Interviewer: The target is a bacterial oxidoreductase, or possibly one domain of it, and the binder is a small helical protein of 88 residues. The sequences are these.

Target sequence: MDLPDIYEFHGDWTTYVEELYEIYLETIVNDKTLKFENLPIRTRFKPMTDGKGYGFWHIISDGEEEDERDIDFRRCERLPWVHYCIKNAKQPPAPISWWKNKRGSKTHIVILNEDNGFVIILEERKDYYLLKTAYVARSRRLKDLKKERDKYWGL

Starting binder sequence: MSEEDESDEERERRRERFKRVFNIALAEALQIITAQSGGNEDLYAQLLKAFYEGLRIALRSDSDDPEEVAEENMRLFLELMAEVLRRQ

The two are predicted to dock like this:
């Protein structure tokens, strides 16, 4: 399967956000075959806002938790990429690769599509990975991420 | 009154008001942002921030009319956008 097309905003937020949540449920929450390194992917549900889980709002927004979230429409449009990139992440060399980094007491999995700069962050848990965020890295961040990857793998 | 003193009912009213204003203003704002940014992703992000800044300011109004607040949001957004574009 090829990288799916972005799901462009069509001009009506009320309809679009419901369609995005359907994609999120179908491709991430309810797809029991979605795994990274043979462990399932989970998402944070609580607190719920407008009938949608916390993980959904966090993955489509820029910044921290807020009642008045700043929706990032570039992230919204690329929601279909999350499933694809998790599913196709491999050791480098590969167009989509992963590595680990430590963030305080937590270990994160970073997944990078280096062709377009799309990044996914998973948090390592005992027997699953928690989907934390996804974003498009700009040129400087992308360069730094590639250095992190190369260092992790000894490249 | 601070958010720490806000009742659950007041918080829900504030969220509902935010949603109504946001839904009215967003589509036009994004059309403008897309056209003005012209594929420049840094400019896109700055203009989107300007929209949200205008929204936060407009929501401080006492108005009960979400259309009126959305019009103020757009007015503020366009002013903030002009400032961003001037700095380019």
């Amino acid at each position: 399967m090829d990288l799916p097309d972005i799901y462009e905003f069509h001009g009506d937020w009320t309809t679009y956000v419901e369609e995005l949540y359907e994609i999120y449920l179908e491709t991430i929450v309810n797809d029991k075959t979605l795994k990274f390194e043979n462990l399932p992917i989970r998402t944070r549900f609580k607190p719920m806002t407008d009938g949608k889980g916390y993980g959904f709002w966090h993955i489509i927004s820029d910044g921290e938790e807020e009642d008045e979230r700043d929706i990032d429409f570039r992230r919204c449009e690329r929601l279909p990429w999350v499933h694809y990139c998790i599913k196709n992440a491999k050791q480098p060399p590969a167009p989509i690769s992963w590595w680990k980094n430590k963030r305080g007491s937590k270990t994160h999995i970073v997944i990078l599509n280096e062709d377009n700069g799309f990044v996914i962050i998973l948090e390592e848990r005992k027997d699953y990975y928690l989907l934390k965020t996804a974003y498009v890295a700009r040129s400087r961040r992308l360069k730094d991420l590639k250095k992190e990857r190369d260092k992790y793998w000894g490249l | 009154m601070s958010e720490e003193d806000e009742s659950d009912e007041e918080r829900e009213r504030r969220r509902e008001r935010f949603k109504r204003v946001f839904n009215i203003a967003l589509a036009e704002a994004l059309q403008i942002i897309t056209a003005q940014s012209g594929g420049n992703e840094d400019l896109y992000a700055q203009l989107l921030k300007a929209f949200y800044e205008g929204l936060r300011i407009a929501l401080r109004s006492d108005s009960d009319d979400p259309e009126e607040v959305a019009e103020e949001n757009m007015r503020l957004f366009l002013e903030l956008m002009a400032e961003v574009l001037r700095r380019q």

How does the starting design sit?

Designer: Two binder helices lie across the target. On helix 1, Phe22, Leu26 and Leu30 cover a greasy patch formed by the target's Phe9, Trp13 and Phe73, while Lys19 pairs with the target's Asp50 and Asn23 hydrogen-bonds to its Thr14. On helix 2, Glu41 and Tyr44 meet the target's Arg74, Asp42 pairs with its Arg138, Leu48 rests on its Phe73, and Tyr52 and Arg56 reach its Ile71 and Asp70. All of this is modelled: the structures and the binding effects we discuss are computed predictions, and nothing here has been measured.

Interviewer: Start in the middle of helix 2. Suppose someone swaps in L48Q. Is that a predicted upgrade for binding?

Designer: Leu48 packs against the target's Phe73. Yes, a large predicted upgrade, so L48Q is carried forward. The Gln48 side chain hydrogen-bonds to the backbone of Phe73, something leucine cannot do, and that is the likely reason. Nearby, the binder's Asn23 now packs on the target's Trp13, and Asp42 packs on Arg138 as well as pairing with it.

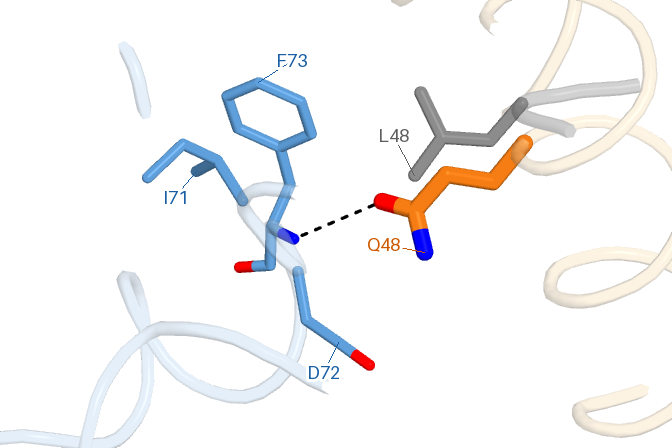
Mutation L48Q, with the old side chain in gray, the new one in orange and the target's Ile71, Asp72 and Phe73 in blue. In every panel, a dashed line is a polar contact in that particular model; the discussion ignores those that don't recur across predictions.

Interviewer: One turn further along is Tyr52. What is the predicted net effect on binding when the best design so far takes Y52Q?

Designer: Tyr52 packs on the target's Asp70 and Ile71 and hydrogen-bonds to the backbone of Ile71. The prediction is a large net loss, and the mutation is dropped. Gln52 keeps that hydrogen bond and still touches Asp70, but no longer packs on Ile71. The missing aromatic ring probably matters more than the hydrogen bond that survives.

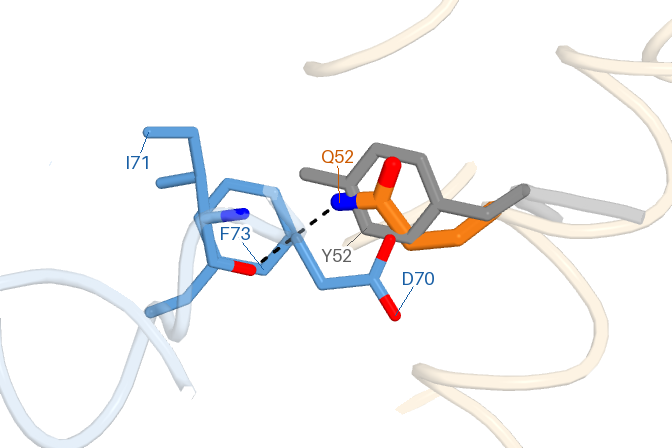
Mutation Y52Q beside the target's Asp70, Ile71 and Phe73.

Interviewer: Next, R56W, near the end of the same interface. Could it weaken the predicted interaction with the target?

Designer: Arg56 forms a salt bridge with the target's Asp70. Yes, it likely weakens it, so Arg56 stays. Trp56 still hydrogen-bonds to Asp70, but it carries no positive charge to pair with the aspartate, which plausibly explains the loss.

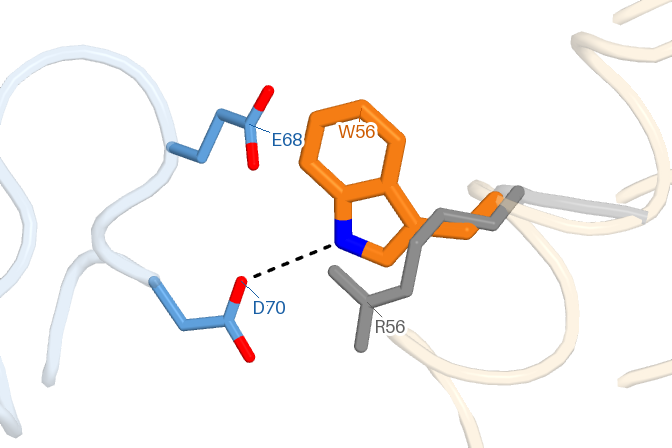
Mutation R56W beside the target's Glu68 and Asp70.

Interviewer: Back to position 52 with a shorter side chain, Y52N. Is it predicted to hurt the interaction?

Designer: The tyrosine being replaced covers the target's Asp70 and Ile71 and bonds to Ile71's backbone. Yes, the prediction is that it hurts, and the best design so far is unchanged. Asn52 keeps the backbone hydrogen bond and the Asp70 contact, yet loses its packing on Ile71. As with glutamine, the absent ring is the likely problem. The binder's Phe22 picks up a contact with Ile71, but that doesn't rescue the candidate.

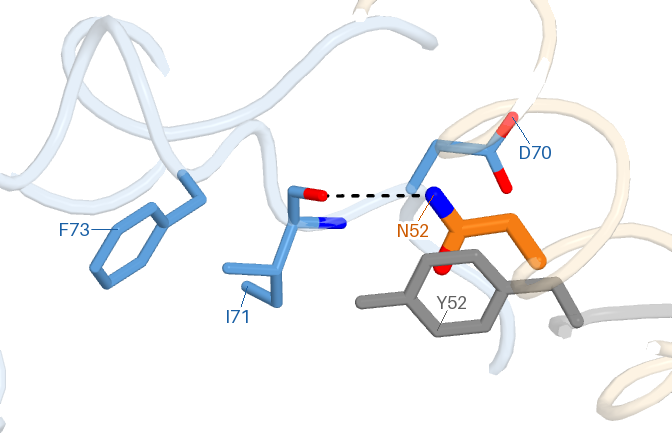
Mutation Y52N beside the target's Asp70, Ile71 and Phe73.

Interviewer: Now the new glutamine at 48. Could Q48H cost the binder some of its predicted grip?

Designer: Gln48 holds the backbone of the target's Phe73. Yes, the grip is predicted to loosen, by a large margin, and Gln48 is kept. His48 packs on the target's Asp72 and Phe73, but its hydrogen bond goes to the backbone of Ile71 instead. Losing the bond at Phe73 may be what costs it. Elsewhere, Glu41 stops packing on the target's Arg74.

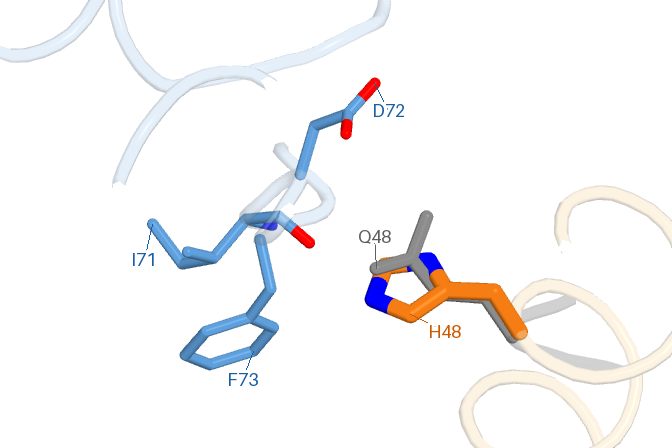
Mutation Q48H beside the target's Ile71, Asp72 and Phe73.

Interviewer: Would swapping the best design so far for its Y44I variant improve the predicted hit?

Designer: Tyr44 lies against the target's Arg74. No, it's a large predicted setback, and the tyrosine remains. The model doesn't settle on a reliable placement for this candidate, so there are no new contacts to interpret. One possibility is that isoleucine, without an aromatic ring, is a poorer partner for the arginine.

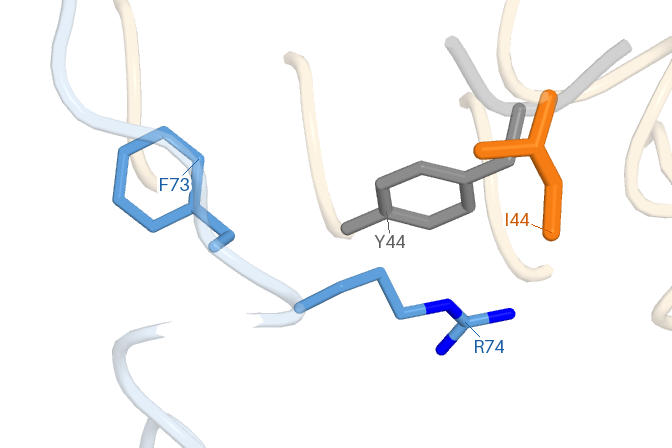
Mutation Y44I, laid onto the earlier design's pose, beside the target's Phe73 and Arg74.

Interviewer: Suppose someone swaps in R56L. Is that a predicted upgrade?

Designer: This removes the arginine that pairs with the target's Asp70. No, a large predicted downgrade, and it goes no further. Leu56 makes no lasting contact with the target. Leucine can neither pair with nor hydrogen-bond to an acidic residue, which fits the result. The binder's Arg14 gains a salt bridge with the target's Glu68, evidently not enough to compensate.

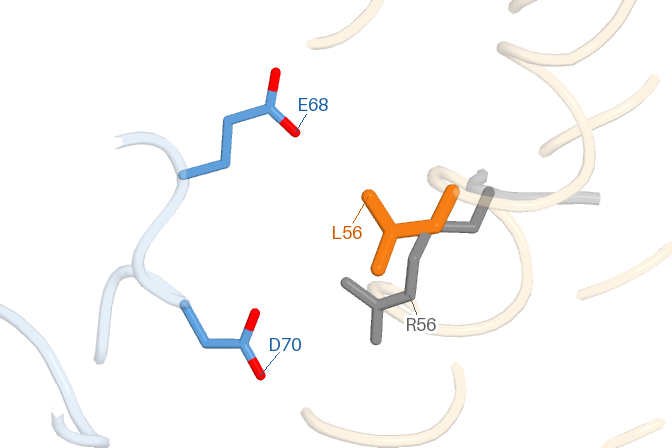
Mutation R56L beside the target's Glu68 and Asp70.

Interviewer: And Y52E? What net effect on binding is predicted?

Designer: Again the residue at stake is the tyrosine over the target's Asp70 and Ile71. A large net loss is predicted, and Tyr52 stays. No dependable pose emerges, so the contacts can't explain it directly. A negative charge placed near Asp70 would be expected to repel it, and the ring is gone too.

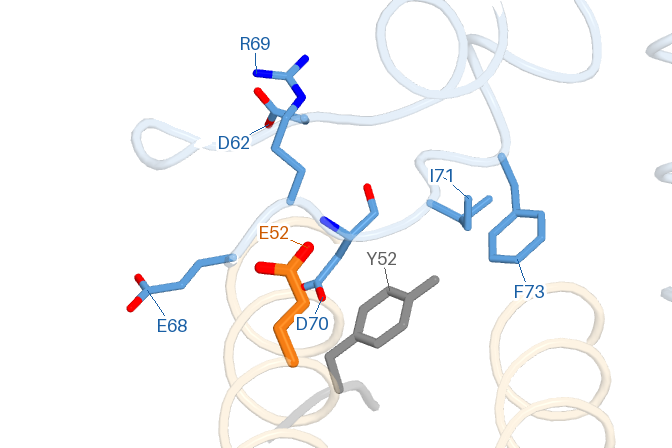
Mutation Y52E, laid onto the earlier design's pose, beside the target's Asp62, Glu68, Arg69, Asp70, Ile71 and Phe73.

Interviewer: Over to helix 1. Could L26D weaken the predicted interaction?

Designer: Leu26 packs on the target's Phe9, Trp13 and Phe73. Yes, it likely weakens it greatly, so the mutation is rejected. Asp26 makes only faint contact with Phe9, Gly11 and Trp13. A charged side chain is a poor match for such a greasy pocket, which is the probable cause.

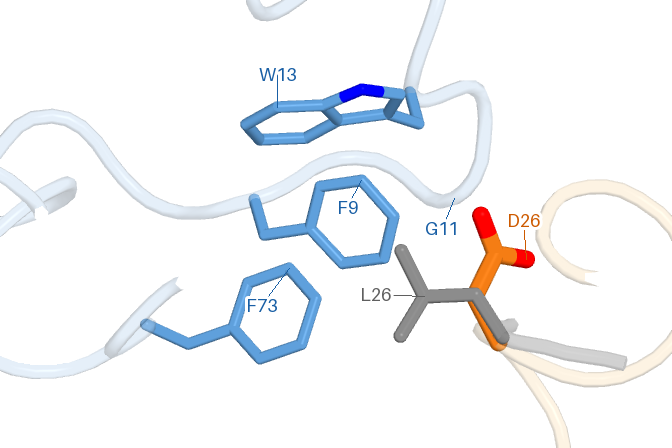
Mutation L26D beside the target's Phe9, Gly11, Trp13 and Phe73.

Interviewer: Position 48 again, now Q48S. Is it predicted to hurt the interaction?

Designer: The glutamine there hydrogen-bonds to the backbone of the target's Phe73. Yes, the predicted harm is large, and the best design so far still has Gln48. Ser48 finds no stable partner on the target. It is polar but short, so it probably fails to reach. New hydrogen bonds from the binder's Asn23 to the backbone of Trp13 and Thr14 don't make up for it.

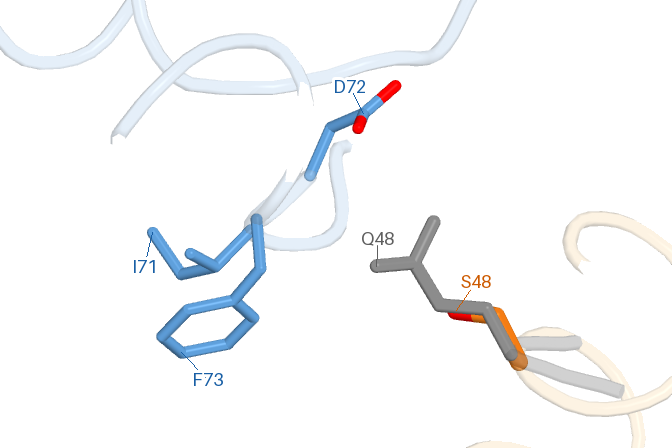
Mutation Q48S beside the target's Ile71, Asp72 and Phe73.

Interviewer: What about the opposite charge at 26? Could L26R cost the binder some of its predicted grip?

Designer: It replaces the same leucine, buried against the target's Phe9, Trp13 and Phe73. Yes, the grip is predicted to loosen a great deal, and Leu26 is retained. The model offers no trustworthy pose, so the contacts are silent. A charge of either sign seems unwelcome among these aromatic residues.

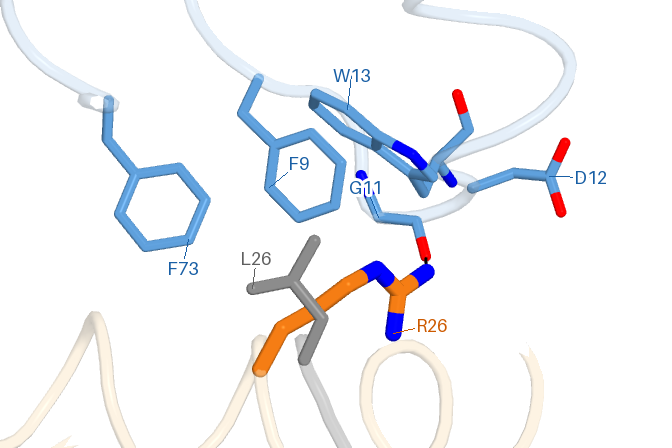
Mutation L26R beside the target's Phe9, Gly11, Asp12, Trp13 and Phe73.

Interviewer: Would swapping the best design so far for its Y52F variant improve the predicted hit?

Designer: This keeps the ring of Tyr52 but removes the hydroxyl. No, it's a lateral change by prediction, and it isn't adopted. Phe52 still packs on the target's Asp70 and Ile71 and adds Phe73, while the hydrogen bond to Ile71's backbone disappears. The extra packing may offset the lost bond.

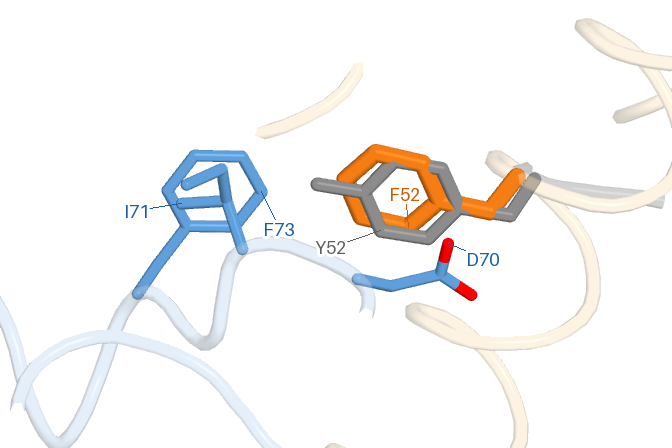
Mutation Y52F beside the target's Asp70, Ile71 and Phe73.

Interviewer: Suppose someone swaps in A45Q. Is that a predicted upgrade?

Designer: Ala45, on helix 2, only grazes the target's Arg138. No, more of a wash in the predictions, so the alanine stays. Gln45 does pack on Arg138, but the binder's Lys49 now sits near that arginine with the same charge, and Asn23 no longer packs on the target's Trp13. Those changes may cancel the gain.

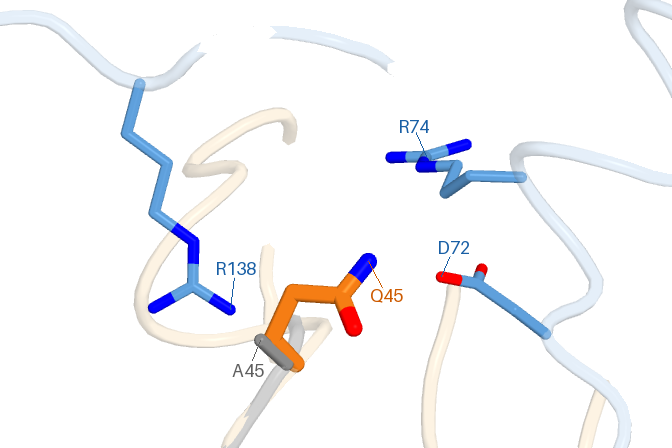
Mutation A45Q beside the target's Asp72, Arg74 and Arg138.

Interviewer: Then an aromatic at 48, Q48F. What is the predicted net effect on binding?

Designer: Gln48's link to the backbone of the target's Phe73 is what changes. A large net loss is predicted, and the candidate is set aside. Phe48 packs on Phe73 but cannot make that hydrogen bond, the likely reason. The binder's Leu30 also loses its packing on Phe73.

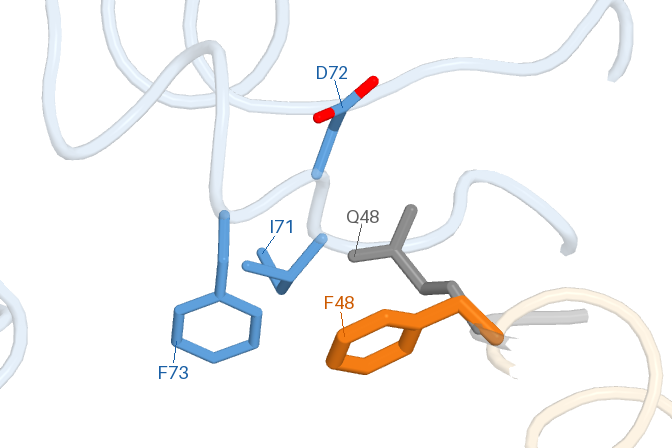
Mutation Q48F beside the target's Ile71, Asp72 and Phe73.

Interviewer: One more ring at 52. Could Y52H weaken the predicted interaction?

Designer: Tyr52 packs on the target's Asp70 and Ile71 and bonds to Ile71's backbone. Unlikely; it is predicted to strengthen it, and Y52H joins L48Q in the best design so far. His52 keeps all those contacts, being both aromatic and polar. That explains why it is tolerated, not clearly why it is better. The binder's Phe22 also reaches Ile71, and Asn23 bonds to the backbone of Trp13 and Thr14, which may contribute.

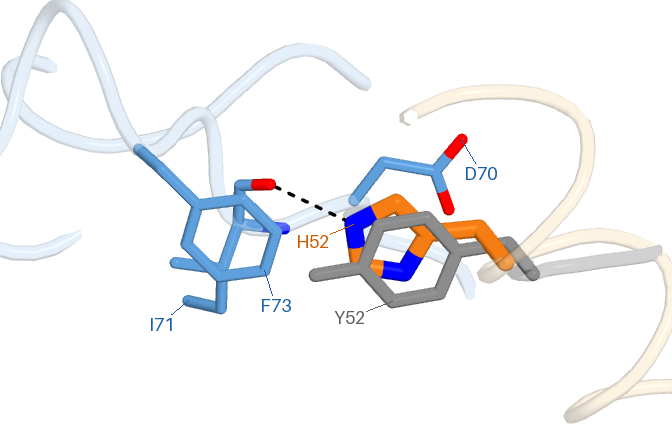
Mutation Y52H beside the target's Asp70, Ile71 and Phe73.

Interviewer: With His52 in place, is A45D predicted to hurt the interaction?

Designer: Ala45 still barely meets the target's Arg138. No, the interaction probably stays the same, and Ala45 is kept. Asp45 forms a salt bridge with Arg138, but it lies close to the target's Asp72, a like charge, and the binder's Asp42 gives up its own contacts with Arg138. The new pairing seems to replace an old one.

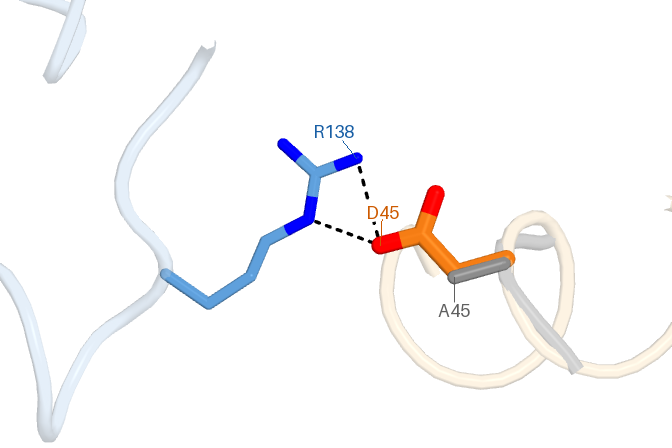
Mutation A45D beside the target's Arg138.

Interviewer: So which design comes out on top?

Designer: The one carrying L48Q and Y52H together, predicted to bind far better than the start.

Final binder sequence: MSEEDESDEERERRRERFKRVFNIALAEALQIITAQSGGNEDLYAQLQKAFHEGLRIALRSDSDDPEEVAEENMRLFLELMAEVLRRQ

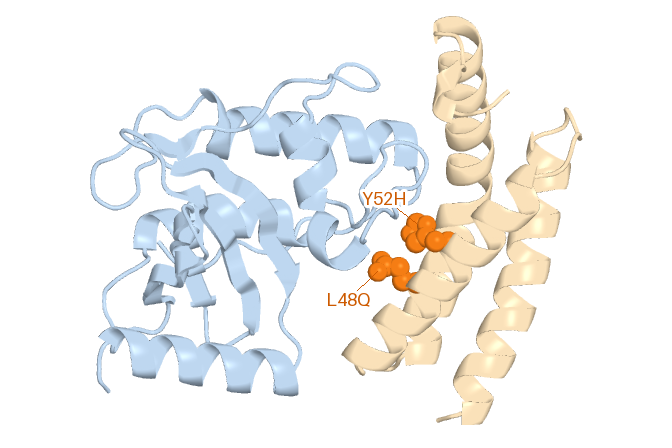
The whole final complex, with the target in pale blue, the binder in pale orange and the side chains that differ from the start as orange spheres.

Interviewer: What does this target want from a binder?

Designer: The predictions favor a greasy helix 1 against the target's Phe9, Trp13 and Phe73. Leu26 is the tested point there, and both charges fail badly; Phe22 and Leu30 pack nearby but are untested. Position 48 wants a side chain that hydrogen-bonds to Phe73's backbone: glutamine does, while leucine, serine, phenylalanine and histidine all miss that bond and rank well below it.

Position 52 wants a ring over Ile71. Histidine is best, tyrosine and phenylalanine are close to each other, and glutamine, asparagine and glutamate do worse. Position 56 wants arginine's positive charge facing Asp70. Tyr44 looks worth keeping against Arg74, though only isoleucine has been tried.

Acidic residues suit the target's arginines, as Asp42 does with Arg138, but position 45 gains nothing from joining in. Avoid placing acids near the target's own acidic stretch, around Glu66 to Asp72. The final model still has the binder's Glu3 near Asp67 and Glu16 near Asp50, like charges that remain untested as places to improve.